Scientist: Which surface of the CRISPR-associated endoribonuclease Cas2 does this antibody Fv cover? These are the sequences.

Target: MRYYILVYDVNEKRVVKVHRLLRRYLQWRQRSVFEGYLADEELGELLRRLDSIIDESEDSVVFYSLPSDKVVHSFHIGAPPDRFENVL

Starting design: VH: QVQLVQSGAEVKKPGSSVKVSCKASGYDFYSYLVSWVRQAPGQGLEYLGYIFPLINIKNYNEKFKGRVTITADKSTSTAYMELSSLRSEDTAVYYCARNERTTLSSVDIIVWGQGTMVTVSS VL: DVVMTQSPLSLPVTLGQPASISCRSSQSLLDDKGKNYLNWFQQRPGQSPRRLIYKASNRDSGVPDRFSGSGSGTDFTLKISRVEAEDVGVYYCMQSLQSPTTFGQGTKLEIK

Backbone model:
């Protein structure tokens, strides 16, 4: 099990479907950013499902893989990220 | 820059096994699939399967299921393909290859190793 | 498995003349986003394969302009506008839409 930070840039035609898929596996933080723990099997399943949705010629999904969330130090400027949780 | 360097040629008897190594350099070994493809003398290319080293997920061409084992050693950036119960028709050049993108559904190959000749003869 | 059929299997060409290689798949290679998962590879004598064309029509980095790919669905073509001596080798199409990935039989291009 590893910690992931996921950032995406997906065409508006597909972004709703991608967002809904990612919410089943990861915690939404803001805009195009998700994070959380995934078992190896869960990541494999997520990758297969993302492949069926995205257009590789114009969409981008990047995973940053970390051994744990304890190596992440974050801070914010402006509004707290949680106010974006209810926005698609 | 991106390189895949394979182990040397091997001569094997029918019924034995062979294990071919593929050492990767010039990129993040964790992040890309490693595929295996073979080419019998004077013949076309045949896909064997892949491994995703980050999470040790594997996929095998059903034709070879039960005979092929693909593994990876992340500490040495080396992938391995083992083929068991060898027959004369397994005589081929075996290639490792790196995929263009991390997809488990469709496989796009762009970088090839130099190939390893495996000869199976009695 | 998706069967990939190339034509011709042997292609003798005069230097400077055009060459054309056909590839037909037993199933459509067009995905629901309008992309064709068909690649072309060149294998020069004694060398590993090298990708020339991906997604049916996109030339890979460093591939000369004289190479072009076209087609959609089940029928695809690789064209060389003017054959050069360095183009000698075997050309393969490969489908990457359906598991397992499969290749055509190869087309041997040689100079007359």
């Amino acid at each position: 099990m590893r910690y992931y930070i996921l950032v995406y840039d997906v065409n508006e035609k597909r972004v709703v479907k991608v967002h809904r898929l990612l919410r089943r596996y990861l915690q939404w933080r803001q805009r195009s950013v998700f994070e959380g723990y995934l078992a190896d099997e869960e990541l494999g399943e997520l990758l297969r499902r993302l492949d069926s949705i995205i257009d590789e010629s114009e969409d981008s999904v990047v995973f940053y893989s970390l051994p744990s969330d304890k190596v992440v130090h974050s801070f914010h400027i402006g509004a707290p990220p949680d106010r974006f949780e209810n926005v698609l | 820059q991106v390189q895949l360097v394979q182990s040397g040629a091997e001569v094997k008897k029918p019924g034995s096994s062979v294990k071919v190594s593929c050492k990767a350099s010039g990129y993040d070994f964790y992040s890309y699939l490693v595929s295996w493809v073979r080419q019998a003398p004077g013949q076309g290319l045949e896909y064997l399967g892949y491994i995703f080293p980050l999470i040790n997920i594997k996929n095998y061409n059903e034709k070879f299921k039960g005979r092929v084992t693909i593994t990876a050693d992340k500490s040495t950036s080396t992938a391995y393909m083992e083929l068991s119960s060898l027959r004369s028709e397994d005589t081929a050049v075996y290639y490792c290859a790196r995929n263009e993108r991390t997809t488990l559904s469709s496989v796009d190959i762009i970088v090839w190793g130099q190939g390893t000749m495996v000869t199976v003869s009695s | 498995d998706v069967v990939m059929t190339q034509s011709p299997l042997s292609l003798p060409v005069t230097l400077g003349q055009p060459a054309s290689i056909s590839c037909r798949s037993s199933q459509s290679l067009l995905d629901d986003k309008g992309k064709n998962y068909l690649n072309w590879f060149q294998q020069r004598p004694g060398q590993s394969p090298r990708r020339l064309i991906y997604k049916a029509s996109n030339r890979d980095s460093g591939v000369p302009d004289r190479f072009s790919g076209s087609g959609s669905g089940t029928d695809f073509t690789l064209k060389i506008s003017r054959v050069e001596a360095e183009d000698v080798g075997v050309y393969y199409c490969m489908q990457s839409l359906q598991s397992p990935t499969t290749f055509g039989q190869g087309t041997k291009l040689e100079i007359k």

Colleague: It covers a helix running through D40, L43, L47 and D51, the acidic loop that follows with D55 and E56, and the strand residues R2 and S65. Antibody residues carry HC or LC for heavy or light chain and are numbered sequentially along each chain; unprefixed residues belong to Cas2. Every structure here is modelled, and every effect on binding comes from computation rather than measurement.

Scientist: What happens with HC S105Y and HC D108F in CDR-H3?

Colleague: A large predicted loss. HC S105 grazes D51, and HC D108 lies near the like-charged E56. Removing that acid might seem helpful, but with both aromatic rings the mutant has no reliable pose, so neither replacement can be singled out.

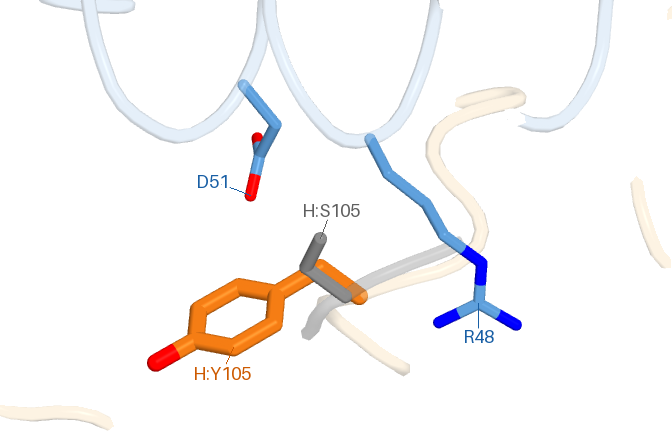
HC S105Y near R48 and D51, with the old side chain gray, the new one orange and target residues blue. These views use one predicted model apiece and draw its polar contacts as dashes; the text follows the consensus of the predictions, so the two can differ.

Scientist: And HC T102V with HC T103S, in the same loop?

Colleague: That gives a predicted gain and becomes the baseline, the design that further replacements build on. HC V102 keeps a light touch on L47 and adds one on D51, while HC S103 preserves the hydrogen bond to D51. HC D108 also no longer sits close to E56. The loop may settle with less repulsion, though the credit belongs to the pair.

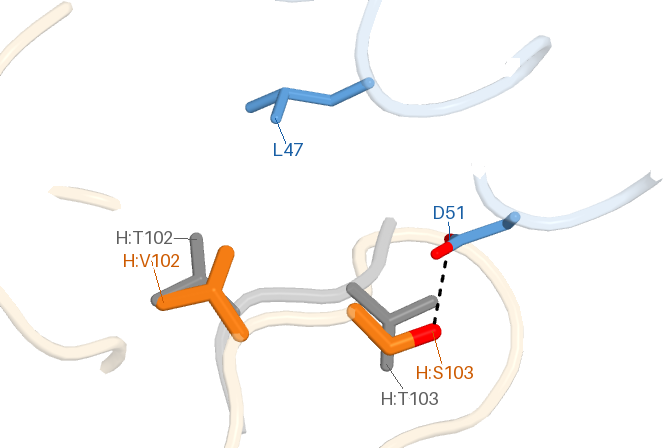
HC T102V and HC T103S beside L47 and D51.

Scientist: What does HC S106K do?

Colleague: It brings a predicted gain and joins the baseline. The CDR-H3 serine has no lasting contact, whereas lysine just reaches D51. No salt bridge appears, but a positive charge plausibly suits this acidic neighborhood.

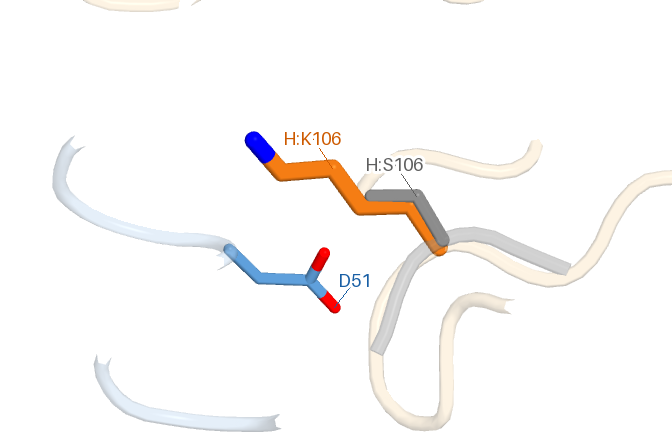
HC S106K with target residue D51.

Scientist: How about HC I55E in CDR-H2 with HC L104F in CDR-H3?

Colleague: The predicted loss is large. In the baseline, HC I55 rests against D40 and L43, and HC L104 lies across G44, L47 and R48. The mutant cannot be placed with confidence. Glutamate beside D40 could be repelled, but its effect is not separated from that of the new ring.

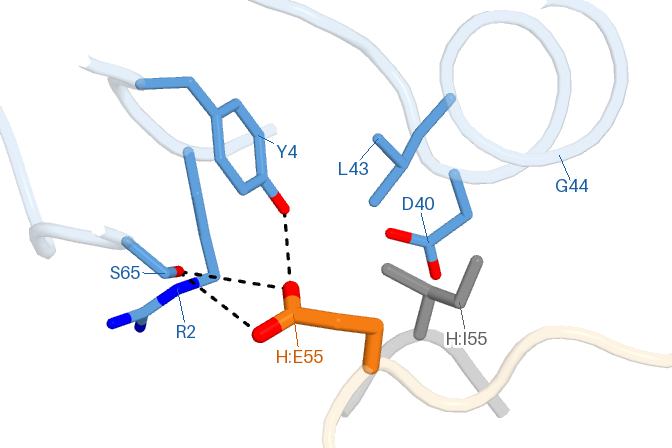
HC I55E among target residues including D40, L43 and G44.

Scientist: What about HC I55L with HC S105A?

Colleague: This mutant shows a large predicted loss. Leucine still meets D40 and L43, but the neighboring HC L54 loses its packing against S65. Alanine still skims D51 but no longer R48. Altered branching or the missing hydroxyl might matter, although these small shifts hardly explain so large an effect.

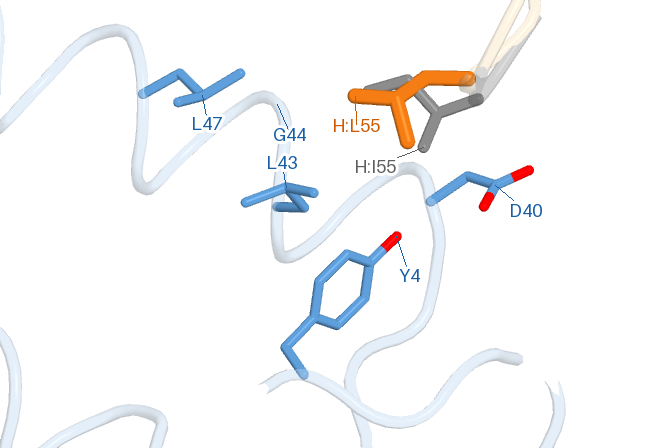
HC I55L near Y4, D40, L43, G44 and L47.

Scientist: And HC F52Y in CDR-H2?

Colleague: That alone causes a large predicted loss. Phenylalanine sits against L47, and with tyrosine no dependable pose emerges. The only addition is a hydroxyl, so I infer that this nonpolar spot lacks either room or a hydrogen-bond partner for it.

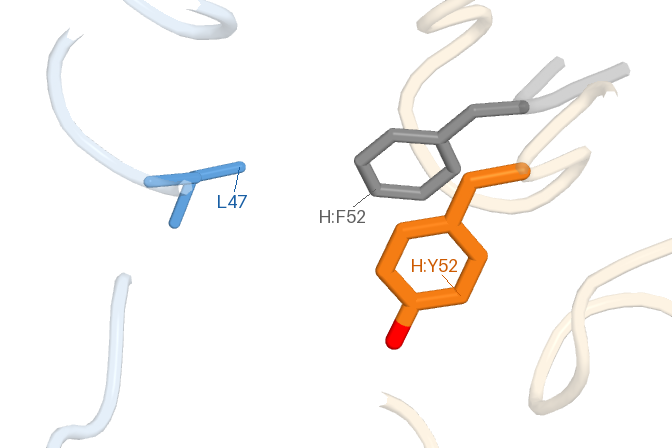
HC F52Y beside L47.

Scientist: How do HC V102P and HC S105N fare together?

Colleague: They produce a predicted loss. Proline brushes L47 where valine brushed D51, asparagine presses more firmly on R48 than serine did, and HC R101 gains a salt bridge to D51. Those contacts don't account for the result; perhaps proline constrains the loop unfavorably.

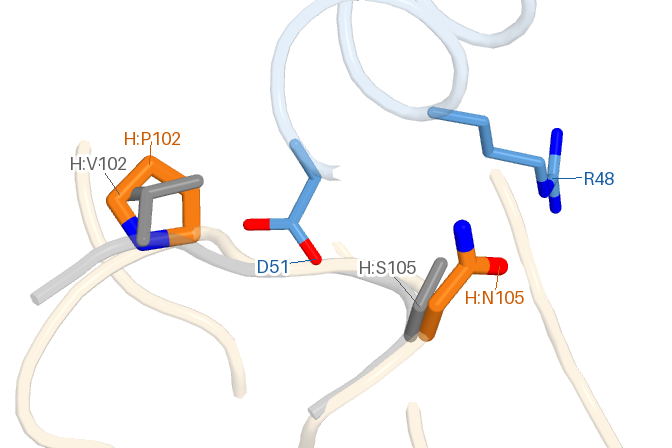
HC V102P and HC S105N with R48 and D51.

Scientist: What comes of HC L104H with HC S105K?

Colleague: A large loss is predicted. The baseline leucine covers G44, L47 and R48, with the serine at the edge of R48 and D51, but the mutant's placement is uncertain. Histidine may be a poor substitute for nonpolar packing, or lysine may be unwelcome near R48.

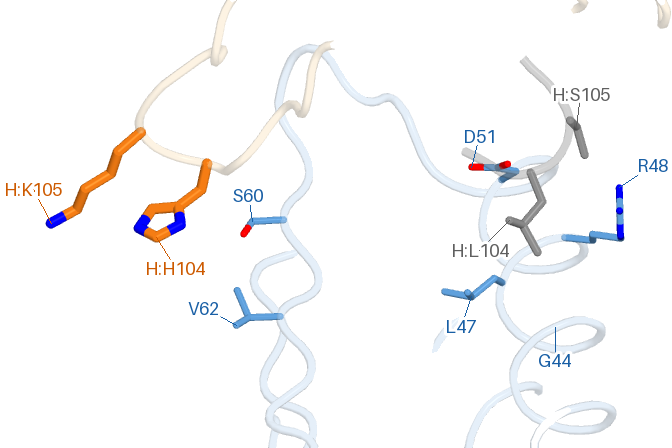
HC L104H and HC S105K laid onto the baseline pose, near G44, L47, R48 and D51.

Scientist: What about LC Y37H in CDR-L1?

Colleague: Predicted binding is essentially unchanged, so the baseline keeps tyrosine. Either ring only grazes E56. HC S105 gains a hydrogen bond to D51 while LC K33 loses its packing against I54, and these changes may offset each other.

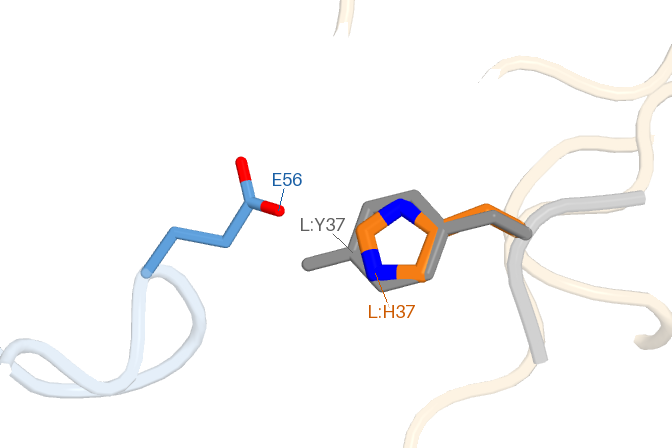
LC Y37H beside E56.

Scientist: And HC I57L in CDR-H2 with HC K106S?

Colleague: Together they give a large predicted loss. The faint contact at HC position 57 moves from D40 to R48, and HC position 106 no longer reaches D51. New packing of HC R101 on E56 and a hydrogen bond from HC S105 to D51 don't compensate. Giving up the lysine probably contributes, since it is favored on its own.

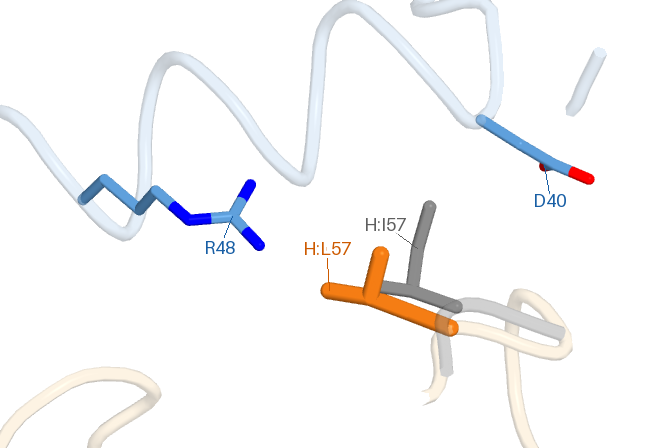
HC I57L with D40 and R48.

Scientist: What does HC L104Y do by itself?

Colleague: It leads to a large predicted loss. Tyrosine covers G44, L47 and R48 just as leucine does, and HC S105 even gains a hydrogen bond to D51. Touching the same residues need not mean fitting as well, and I suspect the shallow surface around G44 suits leucine better than a rigid ring.

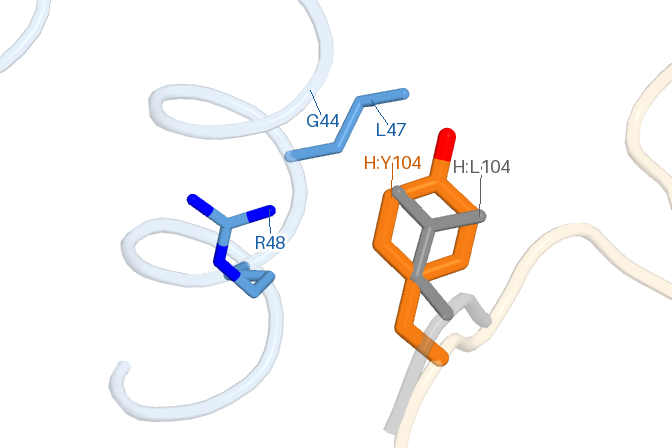
HC L104Y against G44, L47 and R48.

Scientist: How about HC I57N with LC K35N in CDR-L1?

Colleague: The pair earns a predicted gain, and both enter the baseline. HC N57 lightly touches R48 instead of D40, LC N35 hydrogen-bonds to D55 in place of lysine's salt bridge, and HC S105 gains a hydrogen bond to D51. Compact polar groups may suit these edges, but neither replacement is tested alone.

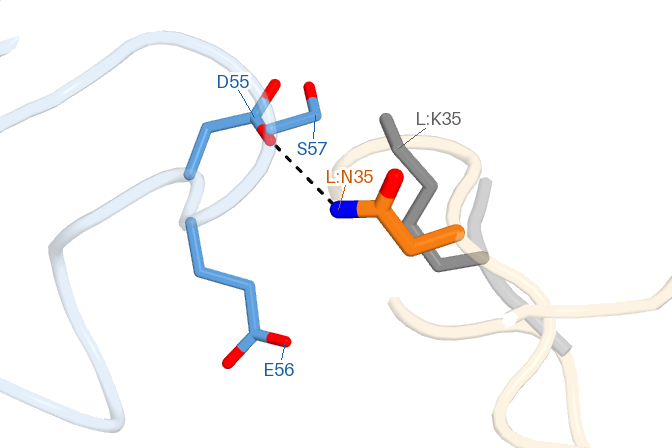
LC K35N near D55, E56 and S57.

Scientist: What happens with HC L54V in CDR-H2?

Colleague: There is a large predicted loss. Leucine nestles against R2 and S65, whereas valine loses R2 and scarcely reaches S65. The shorter side chain apparently cannot span the gap to the strands.

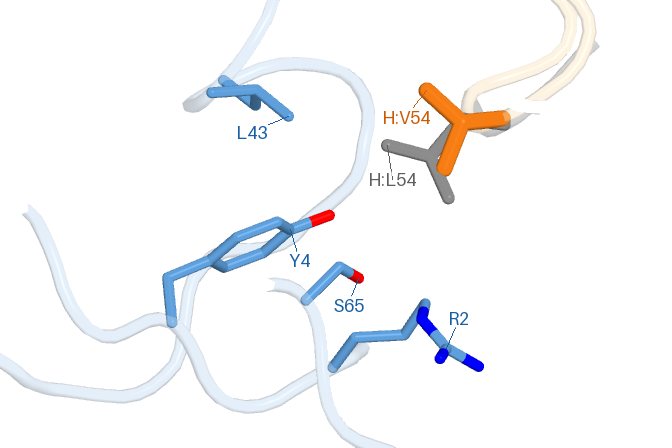
HC L54V with R2, Y4, L43 and S65.

Scientist: And HC Y50F in CDR-H2 with LC Y37L?

Colleague: The outcome is a large predicted loss. In the current baseline, HC Y50 hydrogen-bonds to R48 and LC Y37 leans on E56. Phenylalanine lacks the hydroxyl and keeps no steady contact, while leucine only skims E56. Either weakened contact could be responsible.

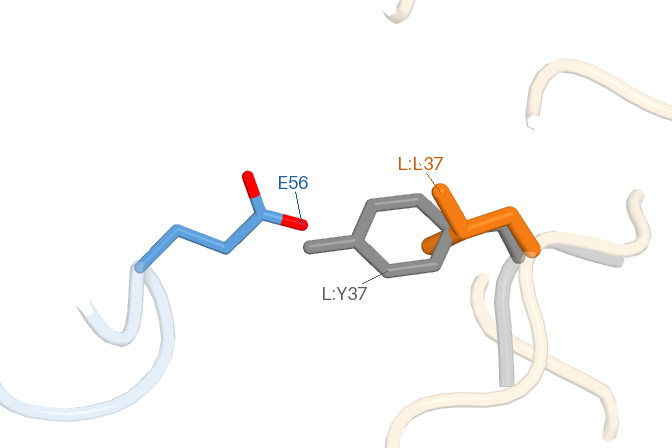
LC Y37L beside E56.

Scientist: How does HC L104F with HC S105T fare?

Colleague: It comes out as a predicted loss. Threonine keeps the hydrogen bond to D51, and phenylalanine still covers G44, L47 and R48, but its backbone hydrogen bond to R48 disappears. So do the bond from HC Y50 to R48 and the packing of LC K33 on I53. The ring may displace its surroundings, although threonine could contribute.

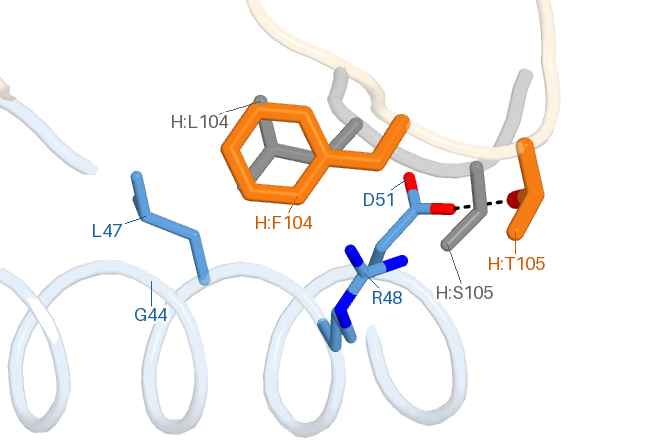
HC L104F and HC S105T near G44, L47, R48 and D51.

Scientist: What about HC L54W with HC R101H in CDR-H3?

Colleague: A predicted loss results. Tryptophan retains leucine's contacts with R2 and S65, adds packing and a hydrogen bond with Y4, and makes a backbone hydrogen bond to R2. Histidine sits more snugly on E56 than arginine did, and HC N57 gains a hydrogen bond to R48. The richer contacts leave the loss unexplained.

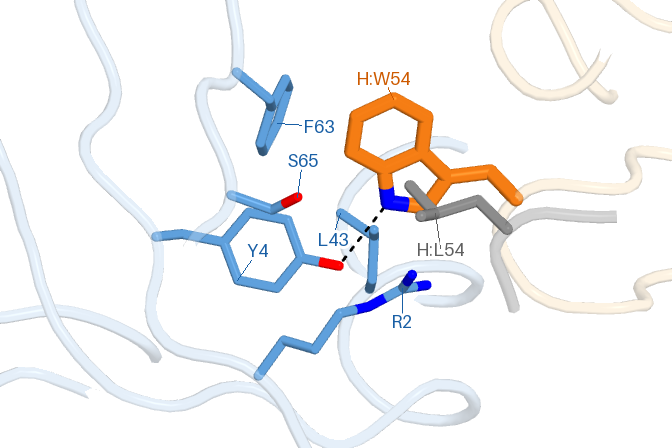
HC L54W among R2, Y4, L43, F63 and S65.

Scientist: And LC N35R?

Colleague: That replacement gives a predicted loss. Arginine exchanges asparagine's hydrogen bond to D55 for a salt bridge and also hydrogen-bonds to S57, but LC K55 in CDR-L2 stops packing against E56. A long, charged side chain here may cost more in fit than its salt bridge returns.

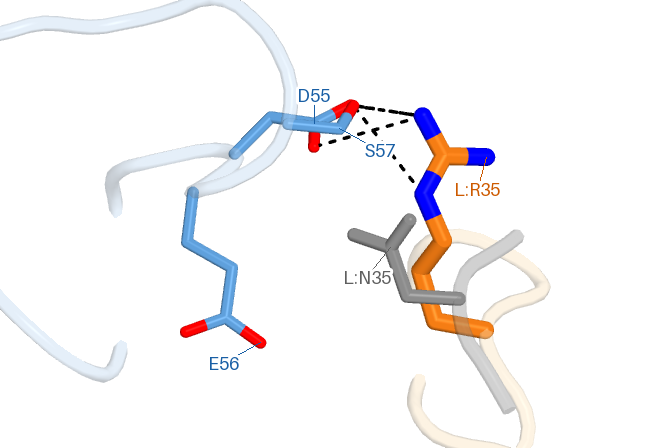
LC N35R near D55, E56 and S57.

Scientist: Which design is best overall?

Colleague: The one carrying HC I57N, HC T102V, HC T103S, HC S106K and LC K35N. It shows a large predicted gain over the start, with a confidently modelled interface.

Final design: VH: QVQLVQSGAEVKKPGSSVKVSCKASGYDFYSYLVSWVRQAPGQGLEYLGYIFPLINNKNYNEKFKGRVTITADKSTSTAYMELSSLRSEDTAVYYCARNERVSLSKVDIIVWGQGTMVTVSS VL: DVVMTQSPLSLPVTLGQPASISCRSSQSLLDDKGNNYLNWFQQRPGQSPRRLIYKASNRDSGVPDRFSGSGSGTDFTLKISRVEAEDVGVYYCMQSLQSPTTFGQGTKLEIK

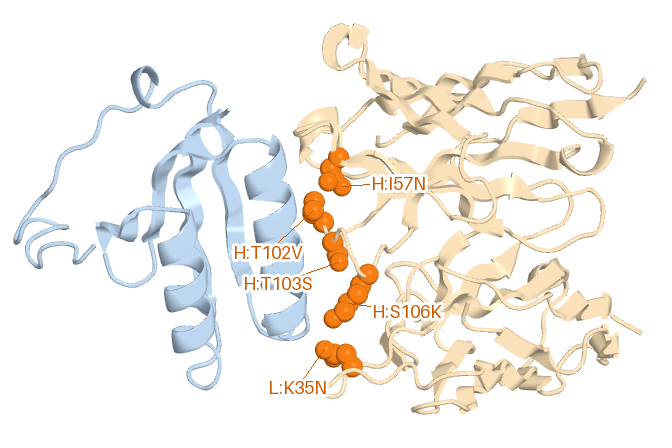
The whole final complex, with Cas2 pale blue, the antibody pale orange and side chains that differ from the start as orange spheres.

Scientist: So what does this target want from a binder?

Colleague: The predictions favor closely fitted nonpolar side chains over the helix and strands: HC F52 on L47, HC L54 on R2 and S65, HC I55 on D40 and L43, and HC L104 across G44, L47 and R48. Around them, they favor hydroxyls, with HC Y50 bonding to R48 and HC S103 and HC S105 to D51, plus the positive HC K106 nearby. Toward the acidic loop, LC K33 holds the backbone of S52 and I53, neutral LC N35 bonds to D55, and LC Y37 and LC K55 meet E56, the lysine through a salt bridge.

They disfavor a hydroxyl on HC F52, shortening HC L54, rings in place of HC L104 and arginine in place of LC N35. Replacing HC I55 also looks risky, though that evidence comes only from pairs. On this surface, extra contacts alone are a poor guide to a predicted gain.